Biochemist: The target is FK506-binding protein 1B from Penicillium: MGVERKIITRGTGASPASGDKVSIHYTGWIHDPKKANKGFQGKQFDSSRSPGRGPLNVQIGVGQVIKGWDEGVLQMSVGEKSNLTITPDYAYGDKAAGKIPAGSTLIFEVELLKIN

The starting nanobody, numbered sequentially like the target, is: QVQLQESGGGLVQAGGSLRLSCAASGTSISFLRPGWYRQAPGKEREFVAAISRDGSTNYADSVKGRFTISRDNAKNTVYLQMNSLKPEDTAVYYCAVEYDSPVVVRKPIYWGQGTQVTVSS

A model of the two together, with the target as the first chain:
Amino acid sequence: MGVERKIITRGTGASPASGDKVSIHYTGWIHDPKKANKGFQGKQFDSSRSPGRGPLNVQIGVGQVIKGWDEGVLQMSVGEKSNLTITPDYAYGDKAAGKIPAGSTLIFEVELLKIN
Amino acid sequence: QVQLQESGGGLVQAGGSLRLSCAASGTSISFLRPGWYRQAPGKEREFVAAISRDGSTNYADSVKGRFTISRDNAKNTVYLQMNSLKPEDTAVYYCAVEYDSPVVVRKPIYWGQGTQVTVSS
Repeated sequence: MGVERKIITRGTGASPASGDKVSIHYTGWIHDPKKANKGFQGKQFDSSRSPGRGPLNVQIGVGQVIKGWDEGVLQMSVGEKSNLTITPDYAYGDKAAGKIPAGSTLIFEVELLKIN
Repeated sequence: QVQLQESGGGLVQAGGSLRLSCAASGTSISFLRPGWYRQAPGKEREFVAAISRDGSTNYADSVKGRFTISRDNAKNTVYLQMNSLKPEDTAVYYCAVEYDSPVVVRKPIYWGQGTQVTVSS
């Protein structure tokens, strides 16, 4: 419960500590139980890989991002690409957030590019 | 270095209108989420309006129907059209910019210097 991490590509570098600034590429979808053959990826709501965008630079482990990211990314290593499945209580709970309906489980494909 | 320059503030009679502008330099706002905050004397700074990359807008309840946020990406500028102004709208208005990412829950990363709006009765 909370955040489940499944490694897609293993990292070769260090793992971040709480308070570290990290650079991350990601894509996020609403979890859709009907789409098991697509990794449960429903409607895409955001991506750092969109044209004209670049990596997201944030401080991890300090509440700058949703809780599922704070916990999930702290376990990753530099170079790692992983899926994070995040239950609502580790995301936005029962409140809607833009394109994300209330009570949504989220799936992110996350790549940890570097620790600054 | 990123700079946000507000303009268009001033003194206006109740029921009147003002248009605020915020010109950004040192960064492109086209993939960011610019917005406006305000701070009245003795009160905390409060959210007014923001416009996301996809054009969707968000407004504080106190200004819905009276204020309109827009932007011109070619001019790297965001606007706040303020109509039907009330004395309660008197405040310093700040341009602000944040990441256009739902995973980031923290406040804007860049702030302007502020422009005074005074609404007289």

Structural biologist: Every structure and binding effect here is computed, and none is measured.

Biochemist: In the binder's CDR3, Val105 lies against target Gln64 and Val65, while Arg106 touches Gln64 and hydrogen-bonds to the Val62 backbone. Does V105R/R106N reduce affinity?

Structural biologist: No, predicted affinity stays about the same, so the starting design remains the incumbent. Arg105 keeps the valine's contacts and adds a hydrogen bond to the target's Gly63 backbone, while Asn106 makes no lasting contact. Gain and loss may cancel.

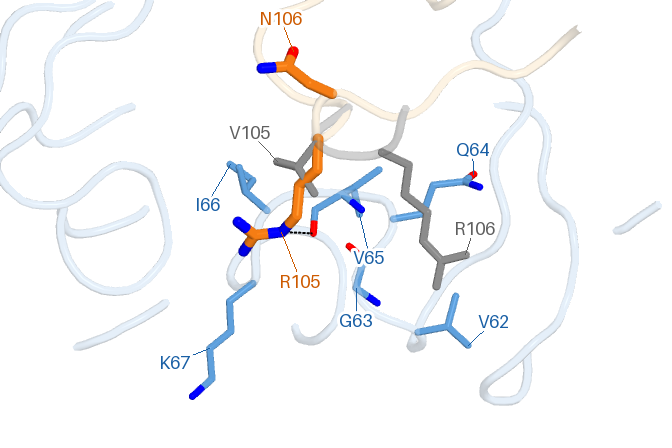
V105R/R106N beside target Val62 to Lys67, with old side chains gray, new ones orange and target residues blue. In every panel, a dashed line is a polar contact in that particular model; the text goes by what most predictions agree on, which may be fewer bonds.

Biochemist: In CDR1, Ser28 has no steady partner and Phe31 rests on target Gly52 and Arg53. Is S28T/F31H worth pursuing?

Structural biologist: Yes, it is predicted to bind better and becomes the incumbent. Thr28 hydrogen-bonds to target Asn57, and His31 meets Ser48 and Leu56 while bonding to the Gly54 backbone. Binder Ser30 and Asn73 also gain hydrogen bonds, though Pro102 leaves target Ile100. Polar groups may suit this stretch of exposed backbone, but neither substitution can take sole credit.

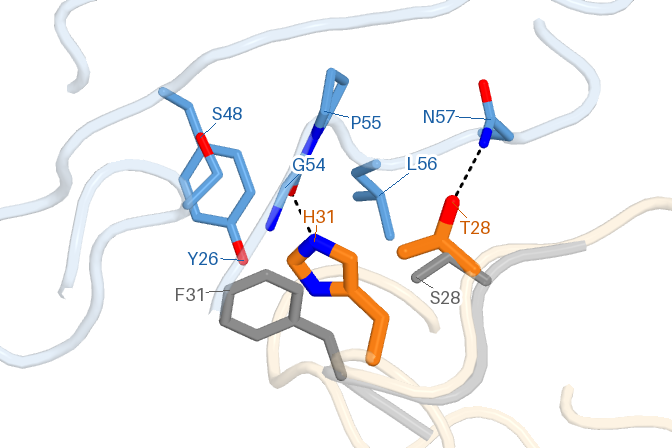
S28T/F31H near target Ser48, Gly54, Leu56 and Asn57, with the old binder laid onto the new pose.

Biochemist: CDR3's Val103 nestles against target Trp69 and Phe108, and Val105 against Val65 and Ile66. Does V103I/V105A reduce binding?

Structural biologist: Yes, predicted binding falls, and the candidate has no reliable pose from which to read contacts. Isoleucine may crowd the aromatic pocket, or alanine may cover too little hydrophobic surface.

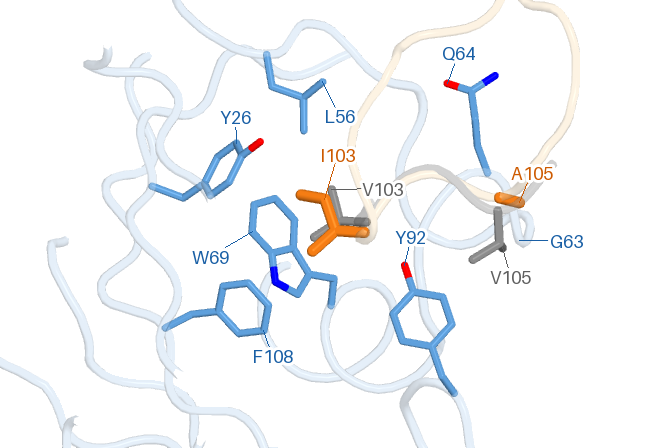
V103I/V105A with target Gln64, Trp69, Tyr92 and Phe108.

Biochemist: Val103 also uses its backbone to hydrogen-bond with target Ile66 and Tyr92. What's the likely effect of V103P?

Structural biologist: Likely a loss in binding, with the pose left uncertain. Proline lacks an amide hydrogen and restricts the backbone, which could disrupt that bonding. Together with the isoleucine candidate, this suggests a pocket sensitive to shape as well as hydrophobicity.

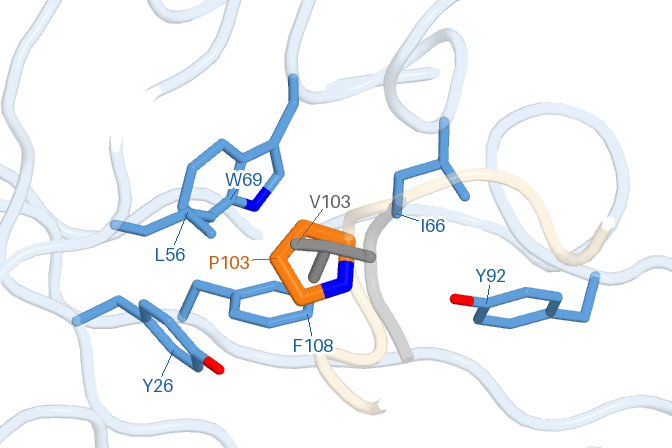
V103P among target Ile66, Trp69, Tyr92 and Phe108.

Biochemist: Binder His31 contacts target Ser48, Gly54 and Leu56, and CDR3's Val104 also touches Leu56. Does H31N/V104I lower affinity?

Structural biologist: Yes, modelled affinity drops, and no clear placement emerges. Asparagine can hydrogen-bond but lacks the ring's flat packing surface, while isoleucine adds bulk near target Leu56. Either could be responsible.

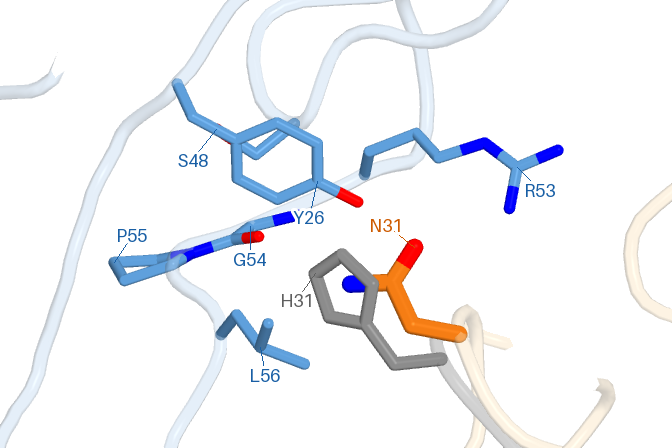
H31N, laid onto the incumbent's pose, near target Ser48, Gly54 and Leu56.

Biochemist: CDR1's Ser30 hydrogen-bonds with target Arg53 and Gly54, and Val104 leans on Leu56. Is S30N/V104P a promising candidate?

Structural biologist: No, it is expected to bind far worse, and its position is unresolved. Asparagine may be too large for the serine's place, and proline could distort CDR3 between two valines whose backbones bond to the target.

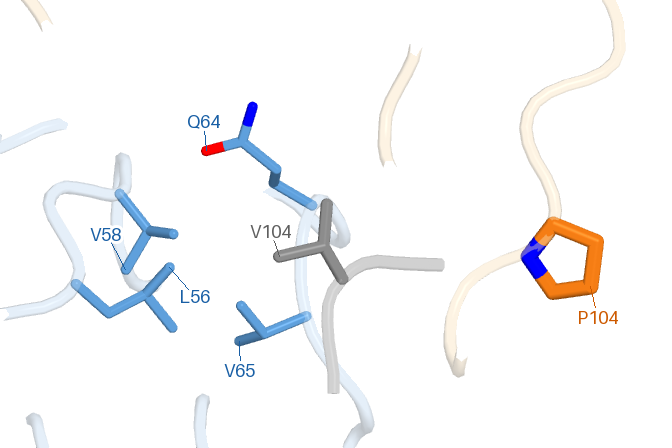
V104P, laid onto the incumbent's pose, near target Leu56, Val58, Gln64 and Val65.

Biochemist: In CDR3, Ser101 hydrogen-bonds to target Tyr26, and Pro102 sits against Phe45 and Asp46, its backbone bonded to Tyr92. Does S101I/P102Y weaken binding?

Structural biologist: Yes, by a wide margin in the prediction, with no trustworthy pose. The pair removes the serine's hydroxyl and the proline's rigidity while adding considerable bulk, plausibly more than the pocket can hold.

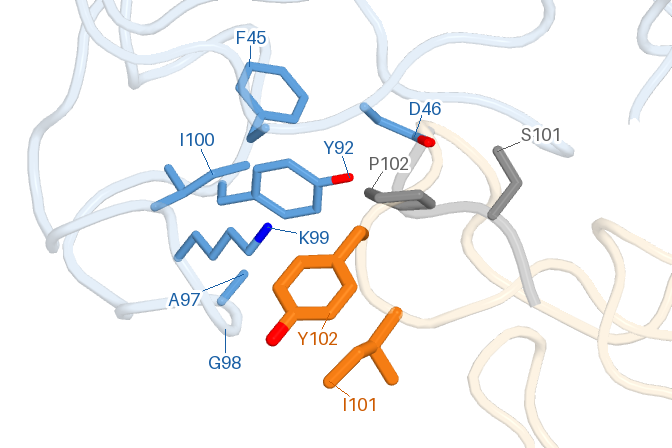
S101I/P102Y near target Phe45, Asp46, Tyr92 and Ile100.

Biochemist: Binder Ser30 lies against target Arg53 and bonds to the Gly54 backbone. What should we expect from S30Q?

Structural biologist: Likely weaker binding, and the model cannot place it with confidence. Glutamine is polar too, but longer. A short side chain seems to fit best this close to the target's loop, which would also agree with the asparagine candidate.

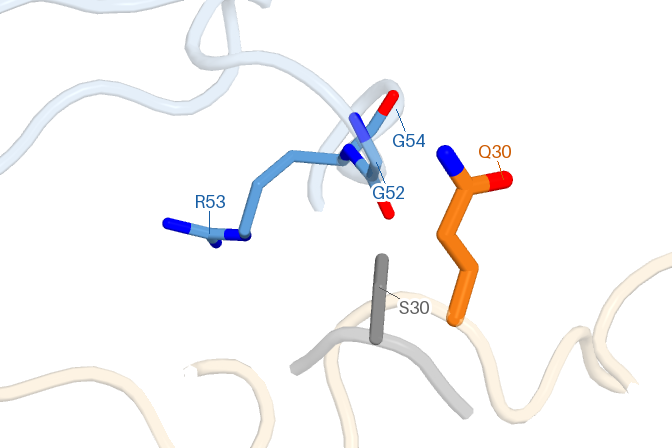
S30Q beside target Gly52, Arg53 and Gly54.

Biochemist: The binder's own Arg53, in CDR2, forms a salt bridge with target Asp46 despite lying near the target's Arg53. CDR3's Tyr99 covers target Leu56 and bonds to the Asn57 backbone. Does R53K/Y99M cost affinity?

Structural biologist: Yes, predicted affinity falls sharply, and the pose is in doubt. Lysine keeps the charge but may not reproduce arginine's geometry, and methionine has neither ring nor hydroxyl. Their effects can't be separated.

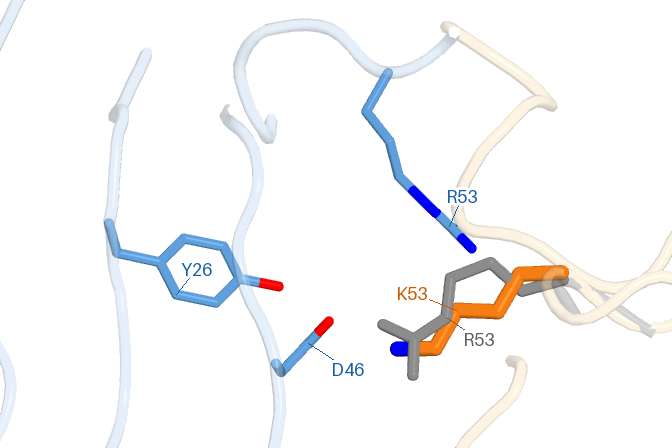
R53K, laid onto the incumbent's pose, near target Tyr26, Asp46 and Arg53.

Biochemist: Binder Val104 touches target Leu56, while Val105 contacts Val65 and Ile66 and pairs backbones with Gln64. Is V104L/V105H worth taking further?

Structural biologist: No, computed binding is much worse, without a dependable pose. Valines favor an extended backbone, which replacing both might unsettle. Size alone is a poor explanation at 105, since an earlier candidate accommodates arginine there.

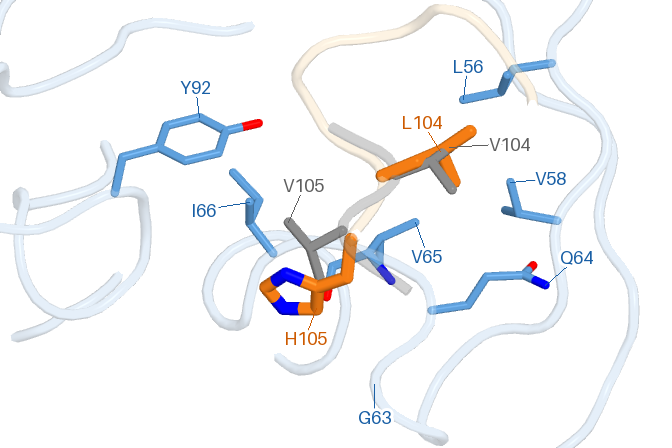
V104L/V105H near target Leu56, Gln64, Val65 and Ile66.

Biochemist: Binder His31 both packs against target Ser48 and Leu56 and hydrogen-bonds to Gly54. Does H31L reduce binding?

Structural biologist: Yes, the prediction is weaker, with no settled arrangement. Leucine offers hydrophobic surface but no side-chain hydrogen bond, roughly the reverse of asparagine. Histidine may suit the site because it supplies both.

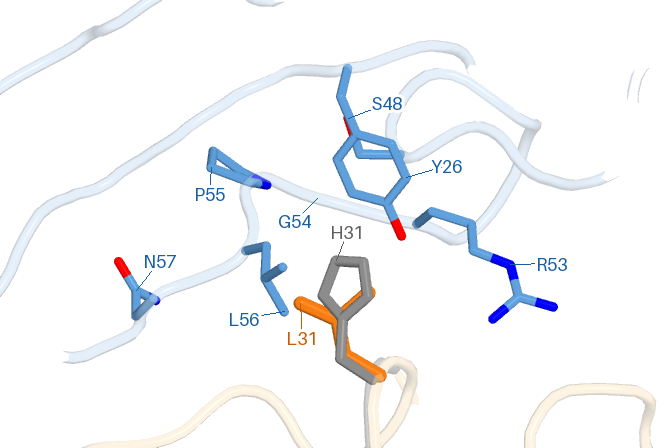
H31L, laid onto the incumbent's pose, near target Ser48, Gly54 and Leu56.

Biochemist: Neither Gly26 in CDR1 nor Ile109 in CDR3 makes steady contact with the target. What's the likely effect of G26P/I109T?

Structural biologist: Likely a gain in binding, making this the incumbent. Pro26 forms a backbone hydrogen bond with target Asn57, while Thr109 has no steady partner. The Thr28 bond to target Asn57, the Ser30 bond to Gly54 and the Val104 contact with Leu56 disappear. Proline may stiffen CDR1 helpfully, though threonine could contribute indirectly.

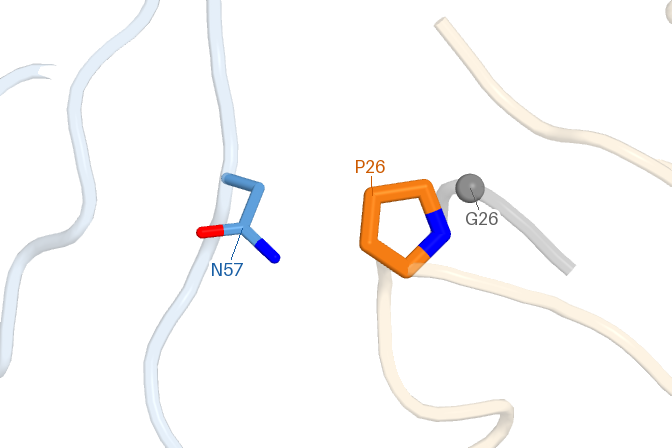
G26P beside target Asn57.

Biochemist: CDR3's Glu98 has no regular partner on the target either. Does E98R reduce affinity?

Structural biologist: No, it raises predicted affinity, and this candidate takes over as incumbent. Arg98 makes no steady contact itself. Binder Val104 regains target Leu56, but His31 and Arg53 lose contacts with the target's Arg53, and Ser101 loses its bond to Tyr26. These shifts don't explain the gain; the charge reversal may act through loop shape or longer-range electrostatics.

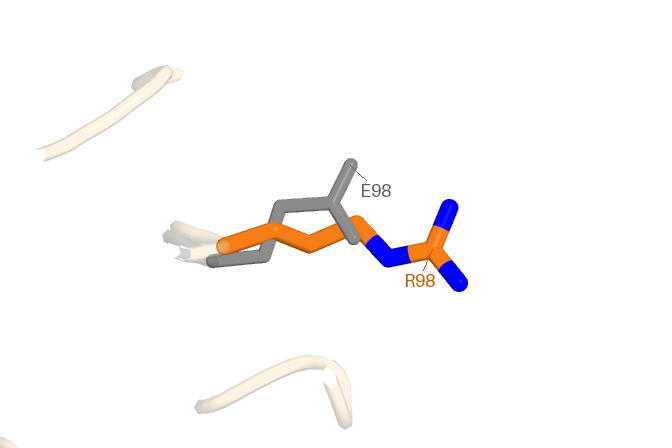
E98R, with no target residue close enough to draw.

Biochemist: CDR1's Thr27 hydrogen-bonds to the backbone of target Asn57. Is T27I worth pursuing?

Structural biologist: No, it is predicted to bind far worse. Ile27 has no stable contact and the binder shifts. Ser30 leaves target Arg53 and His31 leaves Ser48 and Gly54, while Tyr99 and Asp100 pick up contacts around target Arg53. Isoleucine is branched like threonine but has no hydroxyl, so that group probably anchors CDR1.

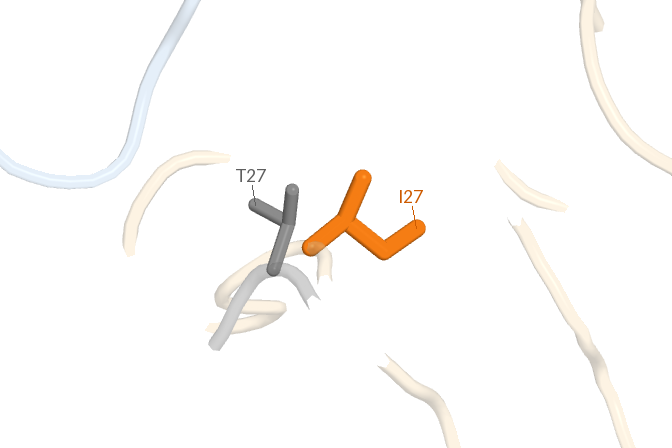
T27I, with the old binder laid onto the new pose and no target residue near enough to show.

Biochemist: Binder His31 and Tyr99 both rest on target Leu56 and bond to the backbone nearby. Does H31K/Y99D hurt binding?

Structural biologist: Yes, heavily in the prediction, and no convincing pose appears. Two rings give way to charged groups beside a hydrophobic leucine, which probably sacrifices packing and makes shedding water costly.

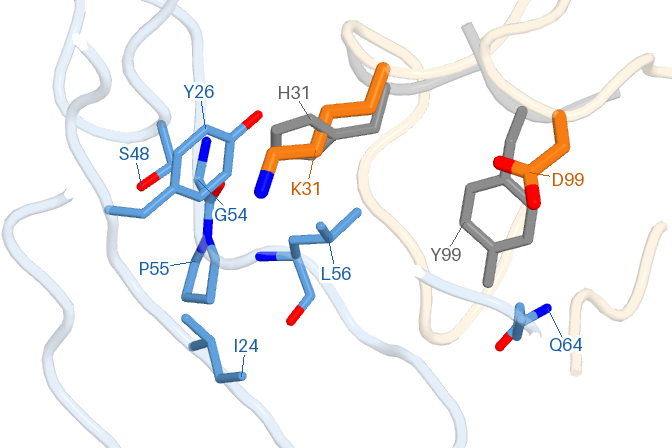
H31K/Y99D, laid onto the incumbent's pose, near target Ser48, Gly54 and Leu56.

Biochemist: Binder Pro102 fits against target Phe45 and Asp46. What is P102D likely to do?

Structural biologist: Likely a large loss in binding, with the placement uncertain. Aspartate would bring negative charge next to target Asp46 and remove the ring that constrains the loop.

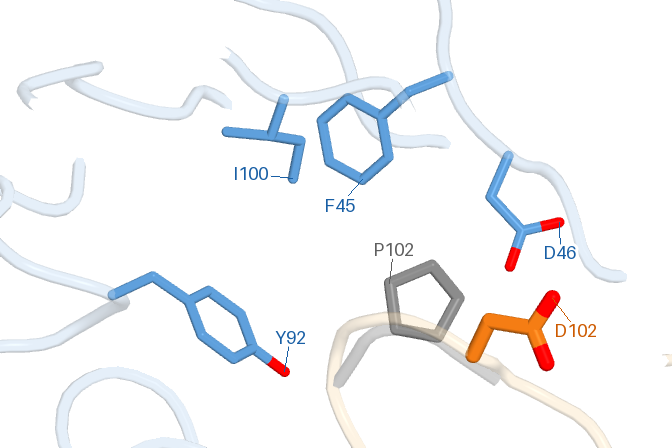
P102D near target Phe45, Asp46, Tyr92 and Ile100.

Biochemist: Does P102R, putting a positive charge at that same contact with target Phe45 and Asp46, reduce affinity?

Structural biologist: Yes, predicted affinity again drops steeply, with no firm pose. Since both charges fare badly, as does the tyrosine candidate, repulsion alone can't account for the pattern. Proline's compact, rigid shape probably matters more.

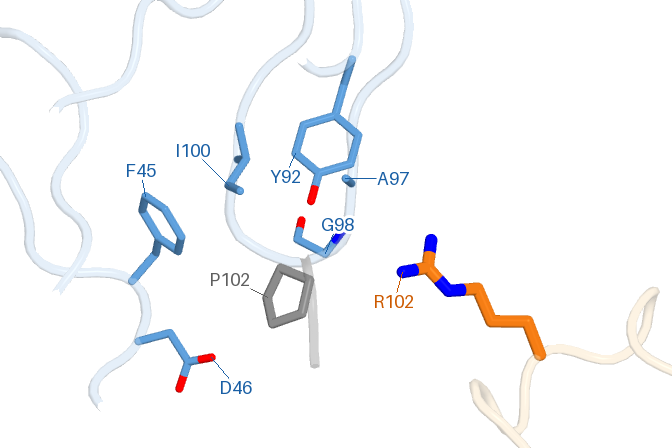
P102R, laid onto the incumbent's pose, near target Phe45, Asp46 and Tyr92.

Biochemist: Binder Pro26 touches and bonds to target Asn57, and His31 contacts Ser48, Gly54 and Leu56. Is P26G/H31F, restoring both starting residues, worth pursuing?

Structural biologist: No, it is modelled to bind far worse. Gly26 only grazes target Asn57. Phe31 spreads over target Tyr26, Ser48 and Arg53 through Leu56, but loses the Gly54 hydrogen bond. Binder Ser101 regains target Tyr26, while Tyr99 leaves Leu56. Broader packing apparently doesn't make up for lost hydrogen bonds and a looser loop, though the blame can't be divided.

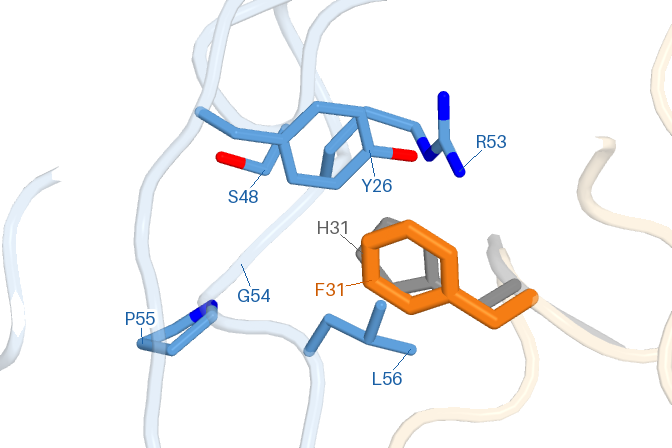
H31F among target Tyr26, Ser48 and Arg53 to Leu56.

Biochemist: Which design comes out best overall?

Structural biologist: The incumbent carrying G26P/S28T/F31H/E98R/I109T, which has a confidently modelled interface and is predicted to bind far better than the start: QVQLQESGGGLVQAGGSLRLSCAASPTTISHLRPGWYRQAPGKEREFVAAISRDGSTNYADSVKGRFTISRDNAKNTVYLQMNSLKPEDTAVYYCAVRYDSPVVVRKPTYWGQGTQVTVSS

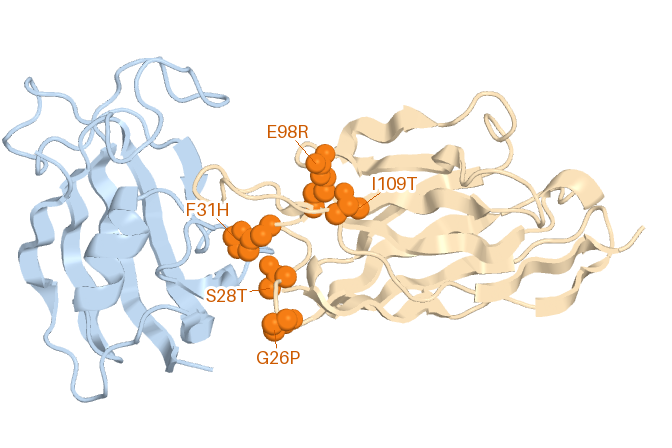
The final complex, with the target pale blue, the binder pale orange and side chains that differ from the start as orange spheres.

Biochemist: So what does this target want from a binder?

Structural biologist: The predictions favor a compact, nonpolar CDR3 tip: Pro102 against target Phe45 and Asp46, Val103 against Trp69 and Phe108, and Val104 on Leu56. Its backbone should stay available to hydrogen-bond with target Gln64, Ile66 and Tyr92. Positions 105 and 106 show some latitude.

Along target Gly52 to Asn57, they favor a rigid Pro26, a hydroxyl at 27, a small Ser30 and rings that can also hydrogen-bond at 31 and 99, with binder Arg53 paired to target Asp46. Arginine is preferred over glutamate at 98, for reasons that remain unclear.

They argue against charge or bulk at 102, proline at 103, a longer side chain at 30, and purely hydrophobic replacements at 27 or 31. Larger residues at 104 are also suspect, though they appear only in paired substitutions.